A phenylalanine sits in a loop on the target, close to a proline and flanked by charged side chains. That target is a PARP catalytic domain-containing protein from Bacillaceae, possibly just one domain of it, and the binder is a helical miniprotein of 94 residues. Every structure and binding effect here comes from computation, with no laboratory measurement behind it.

Target sequence: MIHVVGYHGTTHSCADKIRNEGFNLSGKDHWLGEGVYFFDNPSSAKKYGQAVIRADIYVDRNLFLDCFAPDGKDFLRRKAKEYSISTNEDTDTLLKTISRMVTGEKVNEKISFDVIRAPYSNNMAISHLSKPIEDIEIHFCVKNKVCISNVSLLF

Starting binder: MDPTAHRRLVANLRDLIAALERRPDPESQEIAEHLRRALARFAPGPPRFDGDDQGRLQTKLEAIAFVAWNVLASPEARRAARRYLELASEARRQ

Structure prediction before any mutation:
């Protein structure tokens, strides 16, 4: 079982609803598909709402797509080849492959993940290696709400 | 995090830094200095509980290693960055 902590920025009224009634899934137009979106730290979440909710996210390792991990990247490379997405190695190819994969889940592919962890910025370049590390935004998309527990308001 | 896993992550960050310091270009030197400051924050001890400052720092270091693995020209630096990500993934296992 993998455990991560996620931070969700929203309005205070929406935060009250989430604390009382639970999360709603996003629309399907979001870049990691339908799900509940979290950041890896509260400062990133605060940019998107004055209320910041902290939650525990528990996921089976076999249902966790970690785009930073070598096995996650290898999976996405195999999917890129299957989708005929041409790649020269960069994060843009990974982002295109993720987008096609989440669209394909709608069409018939039985690829089932409960959580996807990915970099938020598709502009991960060498210049980012010398900037404050807190500026790197990391997203979690939670597709199965049973993974979410211990919801609390930070601000 | 298991103390052995933490020690392996720290050692691997030192390898990445050393690979960058061996390069003559100013950009590699700047990245190495930046990582040394992050290492100084991470090295004292493993994350103690979920969502603590050390755990958040580890997540950022994984993102840094991911960029390094994908964009750095040095094969030595890329190997160290990939190894960091392997170790981080193993440390996350129950």
């Amino acid at each position: 079982m993998i455990h991560v902590v996620g931070y969700h920025g929203t309005t205070h009224s929406c935060a009250d609803k989430i604390r009382n009634e639970g999360f709603n899934l996003s629309g399907k137009d979001h870049w990691l598909g339908e799900g509940v979106y979290f950041f890896d730290n509260p400062s990133s979440a605060k940019k998107y709402g004055q209320a910041v909710i902290r939650a525990d996210i528990y996921v089976d390792r076999n249902l966790f797509l970690d785009c930073f991990a070598p096995d996650g990247k290898d999976f996405l490379r195999r999917k890129a080849k299957e989708y005929s997405i041409s790649t020269n190695e960069d994060t843009d190819t990974l982002l295109k492959t993720i987008s096609r994969m989440v669209t394909g889940e709608k069409v018939n592919e039985k690829i089932s993940f409960d959580v996807i962890r990915a970099p938020y910025s598709n502009n991960m370049a060498i210049s980012h290696l010398s900037k404050p590390i807190e500026d790197i935004e990391i997203h979690f998309c939670v597709k199965n709400k049973v993974c979410i527990s211990n919801v609390s308001l930070l601000f | 995090m298991d103390p052995t896993a933490h020690r392996r992550l720290v050692a691997n960050l030192r390898d990445l830094i050393a690979a960058l310091e061996r390069r003559p270009d100013p950009e590699s030197q700047e990245i190495a200095e930046h990582l040394r400051r992050a290492l100084a924050r991470f090295a004292p001890g493993p994350p103690r509980f979920d969502g603590d400052d050390q755990g958040r720092l580890q997540t950022k270091l994984e993102a840094i290693a991911f960029v390094a693995w994908n964009v750095l020209a040095s094969p030595e630096a890329r190997r160290a960055a990939r190894r960091y990500l392997e170790l981080a993934s193993e440390a996350r296992r129950q």

Each step edits the parent, the best design so far, and is judged against it. Edits are carried forward only when the variant becomes the new parent.

Is E62→K + I64→V bad news for binding? On the binder's third helix, E62 forms a salt bridge with target R117 near target D66, while I64 rests on target L129, I133 and I136.

Yes, predicted binding suffers badly, and no reliable pose emerges. Lysine puts a positive charge beside R117 and valine offers less hydrophobic surface, so either could be responsible.

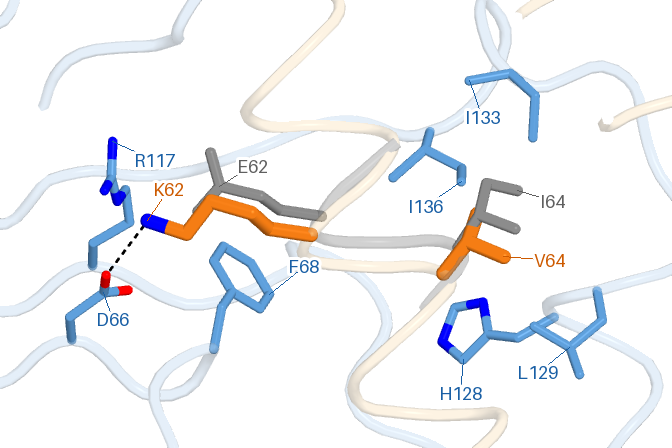
E62→K + I64→V near target D66, R117, L129, I133 and I136, with old side chains gray, new ones orange and target residues blue. Each close-up shows one of several predicted models, with close polar atoms joined by dashes; only those that persist from model to model count as bonds in the text.

Does E30→L + Q94→N leave binding unchanged? Binder E30, on the second helix, lies against target S130, and Q94, at the chain's end, has no lasting contact.

Yes, predicted binding is about the same, so the parent stays. L30 touches target L129 as well as S130, but binder H34 and L72 lose contacts, which may cancel the gain.

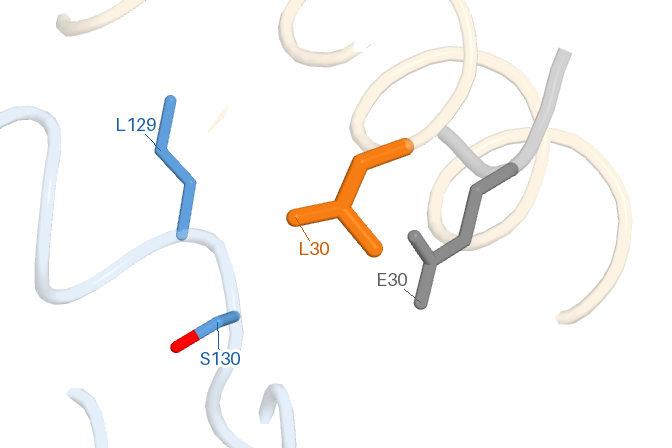
E30→L beside target L129 and S130.

What is the expected affinity change for K60→A + A68→F? Both are in the binder's third helix. K60 pairs with target D40, lies against I133 and E134 and hydrogen-bonds to the backbone of I136, whereas A68 only grazes target L129.

A large decrease is predicted, with no dependable pose. Alanine cannot make the lysine's polar contacts, and a bulky ring at 68 may not fit.

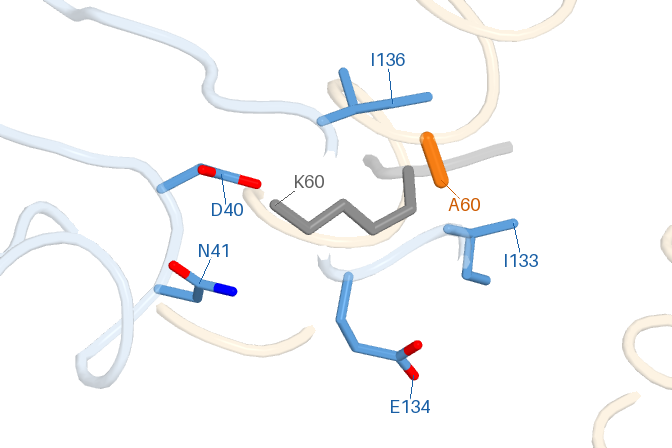
K60→A laid onto the parent's pose, with target D40, I133, E134 and I136.

Does H34→R + E62→A + L72→K spell trouble? Binder H34 touches target S130 and I133 and hydrogen-bonds to the backbone of K131. Binder E62 pairs with target R117, and L72, in a loop, covers target I126 and L129.

Yes, predicted binding falls sharply and the binder finds no convincing placement. Losing the salt bridge, or pressing a charge against hydrophobic residues, could each explain it.

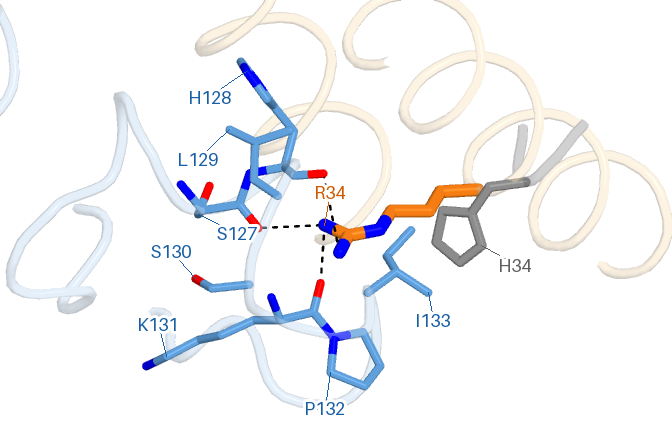
H34→R near target S130, K131 and I133.

Does binding stay put with D52→E + T59→G + E86→A? On the binder's third helix, D52 has no steady partner and T59 leans on target D40. On its fourth, E86 touches target P70.

No, predicted binding goes up, and this becomes the parent. E52 has no steady partner yet, G59 skims target D40, R117 and I138, and A86 keeps P70. The pose shifts: binder F66, W69 and R92 gain target P119, A69 and F64 respectively, while binder E27, E30 and I31 let go of the target. Smaller side chains may let the helices settle differently, though no single edit can claim the credit.

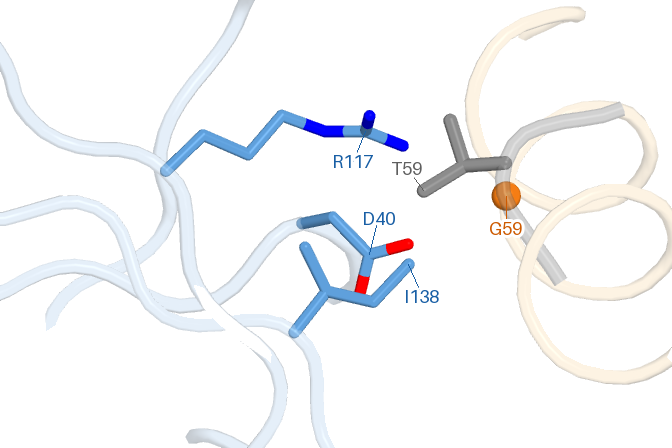
T59→G beside target D40, R117 and I138.

How is affinity expected to respond to H34→K + A38→Y? In the binder's second helix, H34 now touches target I133, and A38 has no regular contact.

The prediction is an increase, and this variant takes over as parent. K34 lies along target E134 and forms a salt bridge with it, while Y38 makes no steady contact. The charge pair is a plausible reason, although the tyrosine could contribute indirectly.

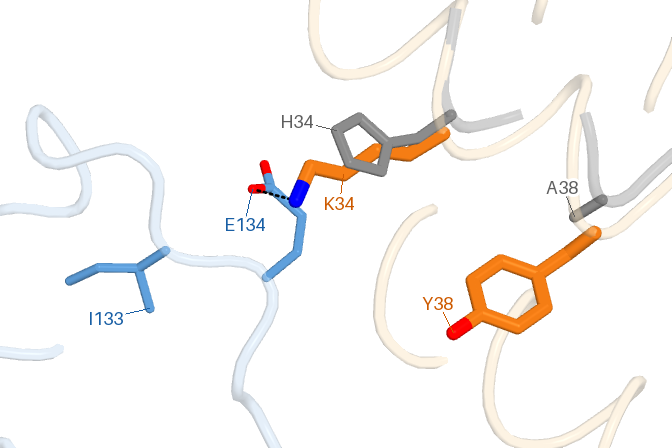
H34→K + A38→Y with target I133 and E134.

Is S89→N + R93→Y bad for binding? On the binder's fourth helix, S89 brushes target D66, A69 and D71. Binder R93 lies against target I2 and the like-charged R61, and pairs with D71.

Yes, predicted binding suffers heavily. N89 meets target A69 and Y93 keeps I2 and R61, but the D71 salt bridge is gone. The pose moves, and binder R92 leaves target F64. New hydrogen bonds from binder E52 and K60 apparently cannot make up for these losses.

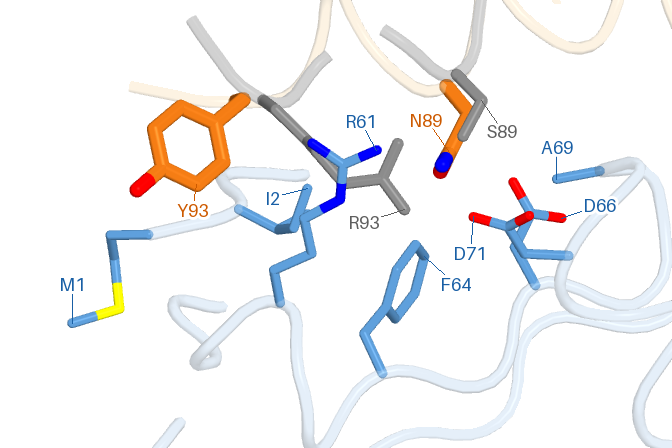
S89→N + R93→Y near target I2, R61, A69 and D71.

Does K60→Y + R92→Q leave binding as it is? Binder K60 now only grazes target N41. On the fourth helix, binder R92 rests on target I2 and F64 and pairs with D66, close to R117.

No, predicted binding goes far down, without a trustworthy pose. Glutamine lacks the charge that suits D66, but K60 has also been replaced in an earlier variant that lost its pose, so both edits are suspects.

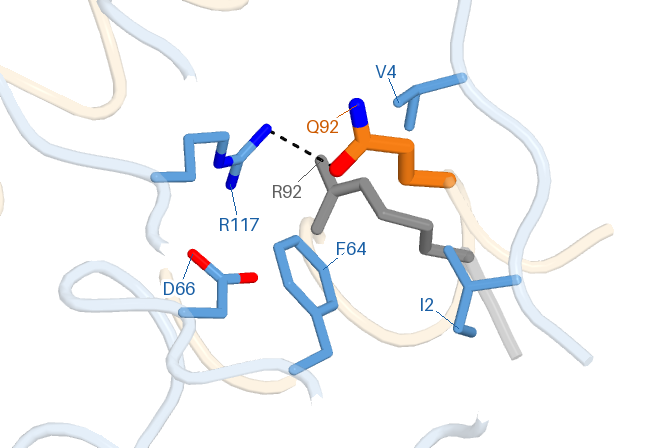
R92→Q near target I2, F64, D66 and R117.

What affinity change is expected from L57→I + A73→P + A80→L? These binder positions lie in the third helix, the following loop and the fourth helix, and none steadily touches the target.

A decrease is predicted. The new residues make no steady contact either, yet binder F66 loses target P119 and binder R92 loses target I2, while other contacts appear. Local contacts do not explain this, and a change in the binder's own packing is one possibility.

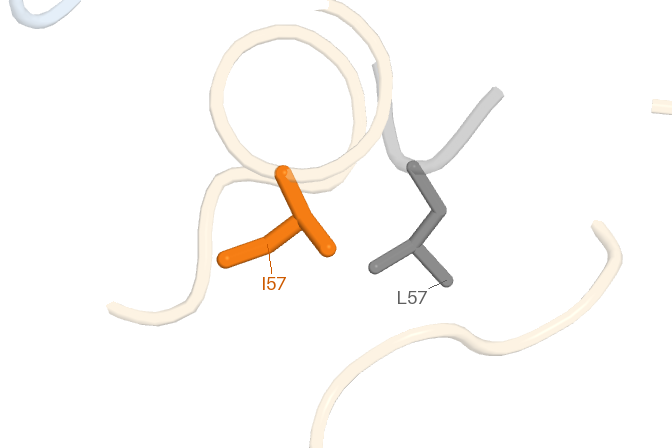
L57→I, with no target residue near enough to draw.

Is I31→T + K60→N + L85→E bad news? Binder I31, in the second helix, has no steady contact, and K60 skims target N41. Binder L85, in the fourth helix, lightly touches target F68 and P70.

Yes, the prediction is much weaker binding, with no reliable pose. A glutamate probably suits that hydrophobic patch poorly, and swapping out two hydrophobic residues may loosen the binder's fold. K60 is also missing again.

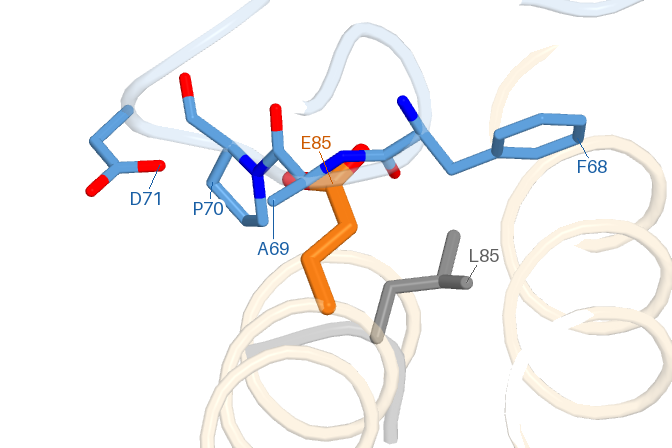
L85→E laid onto the parent's pose, with target F68, A69, P70 and D71.

Is binding unchanged by E30→W + V67→F + A86→Y? Binder E30 now has no steady partner, V67 on the third helix touches target I136, and A86 sits on target P70.

No, predicted binding goes down. W30 grazes target I133, F67 trades I136 for L129 and I133, and Y86 stays on P70. The pose shifts, and although new polar contacts form, binder R92 loses target F64 and binder R93 loses target D71. The added bulk may push the fourth helix out of place.

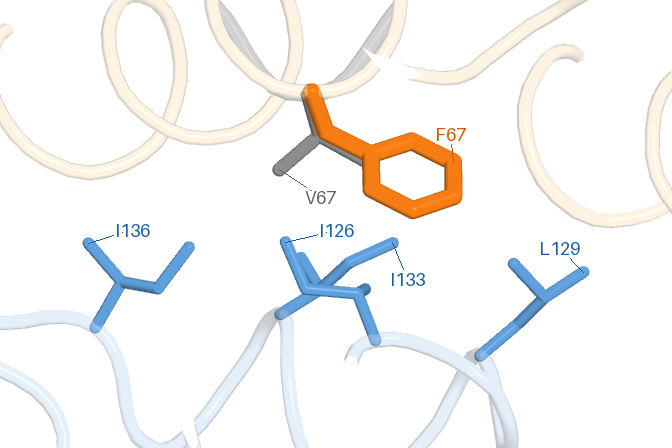
V67→F near target L129, I133 and I136.

What is the expected effect on affinity of G59→I + N70→D? In the binder's third helix, G59 lies just within reach of target D40, R117 and I138, and N70 hydrogen-bonds to target K73.

A steep decrease is predicted, even though the new contacts look attractive. I59 presses on target D40 and I138, while D70 pairs with K73 and hydrogen-bonds to T91. However, the pose changes, separating binder K34 from target E134 and binder F66 from target P119. A branched side chain at 59 may act as a wedge, though it is not tested alone.

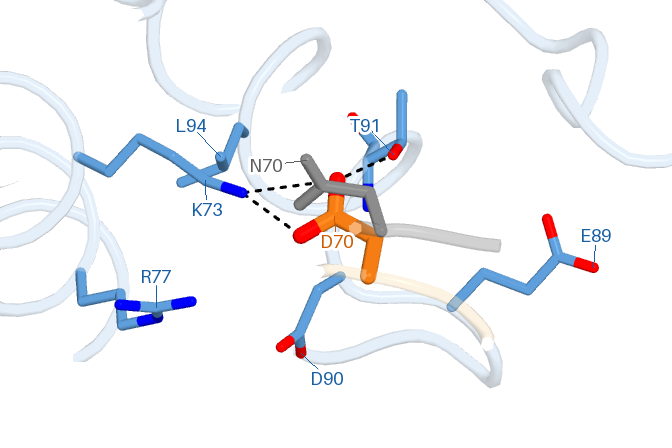
N70→D near target K73 and T91.

Does E52→R + E62→N + R78→N hurt binding? In this parent, binder E52 hydrogen-bonds to target Y7 and pairs with R54, and binder E62 pairs with target R117. Binder R78, in the fourth helix, has no steady contact.

Yes, predicted binding suffers greatly, and no credible pose remains. Both target arginines lose their acidic partners, and R52 would probably repel R54.

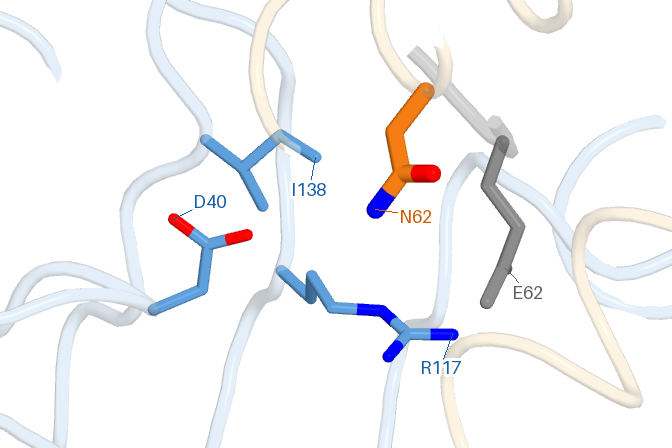
E62→N near target D40, R117 and I138.

Does K34→L + W69→F leave binding untouched? Binder K34 pairs with target E134, and W69, on the third helix, spans target A69, P70 and K73.

No, predicted binding drops. L34 touches target I133 and E134 but cannot form a salt bridge, even as binder Y38 picks up a hydrogen bond to E134. The smaller F69 keeps only target K73. Lost charge, lost coverage or both may be the cause.

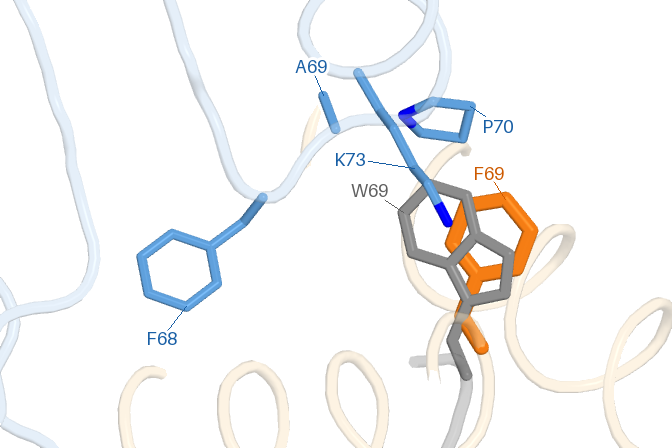
W69→F beside target A69, P70 and K73.

What should happen to affinity with I64→L + F66→Q? On the binder's third helix, I64 no longer has a steady contact, while F66 nestles against target F68, T91 and P119.

A large decrease is predicted. L64 reaches target I133, but Q66 retains only F68. The pose shifts, and binder W69 and R92 lose target A69 and F64 respectively. A polar amide is probably a poor substitute for a ring in this largely hydrophobic spot.

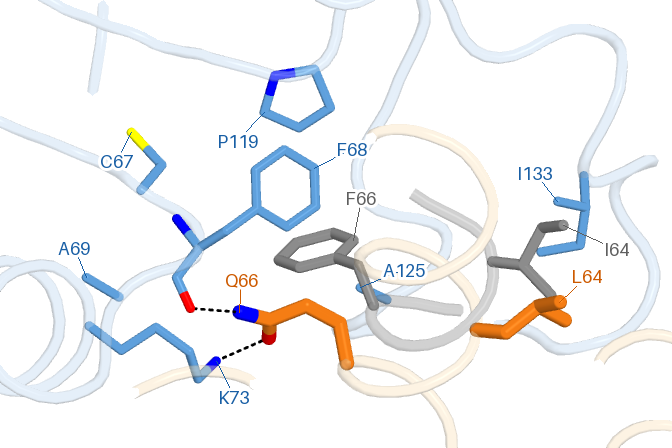
I64→L + F66→Q near target F68, P119 and I133.

Is E33→A + K34→R bad news for binding? In the binder's second helix, E33 has no steady partner and K34 pairs with target E134.

No, the predicted news is neutral, and the parent stays. A33 finds no steady partner either, while R34 keeps the salt bridge and touches target I133. Binder R93 trades its pairing with target D71 for backbone hydrogen bonds to R61 and F64. Either positive residue seems to serve at 34, which suggests that the earlier H34→R variant lost its pose through its other edits.

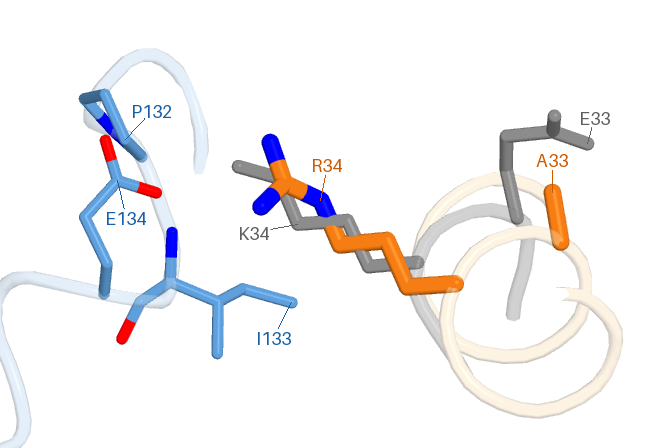
E33→A + K34→R near target P132, I133 and E134.

The best design overall carries H34→K + A38→Y + D52→E + T59→G + E86→A. It is predicted to bind far better than the starting binder, with a confidently modelled interface.

Final binder: MDPTAHRRLVANLRDLIAALERRPDPESQEIAEKLRRYLARFAPGPPRFDGEDQGRLQGKLEAIAFVAWNVLASPEARRAARRYLALASEARRQ

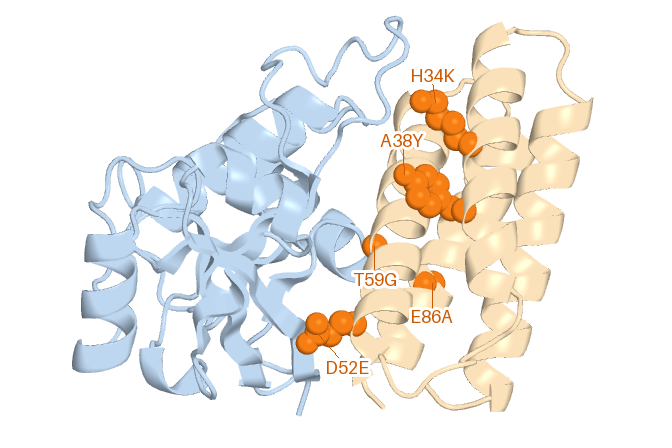
The final complex, with the target pale blue, the binder pale orange and side chains that differ from the start as orange spheres.

What does this target want from a binder? Since the edits come in groups, the advice for each position is an inference. The predictions favor aromatic cover from the third helix: binder F66 against target F68, T91 and P119, and binder W69 across target A69, P70 and K73. Compact binder residues fill in nearby, with A63 and V67 on target I136, A86 on target P70, and glycine at 59.

Around these, the predictions favor complementary charges. Binder E52 and E62 face target R54 and R117, binder R92 and R93 face target D66 and D71, and lysine or arginine at binder position 34 faces target E134. Binder R56 and N70 add hydrogen bonds to target Y7 and K73.

The predictions argue against removing these charge pairs, shrinking the aromatics, adding bulk at 59 or 67, or putting an acid at 85. They also favor keeping binder K60 despite its light final contact, since every variant that replaces it loses a reliable pose. Above all, they disfavor new contacts that come at the cost of the existing fit.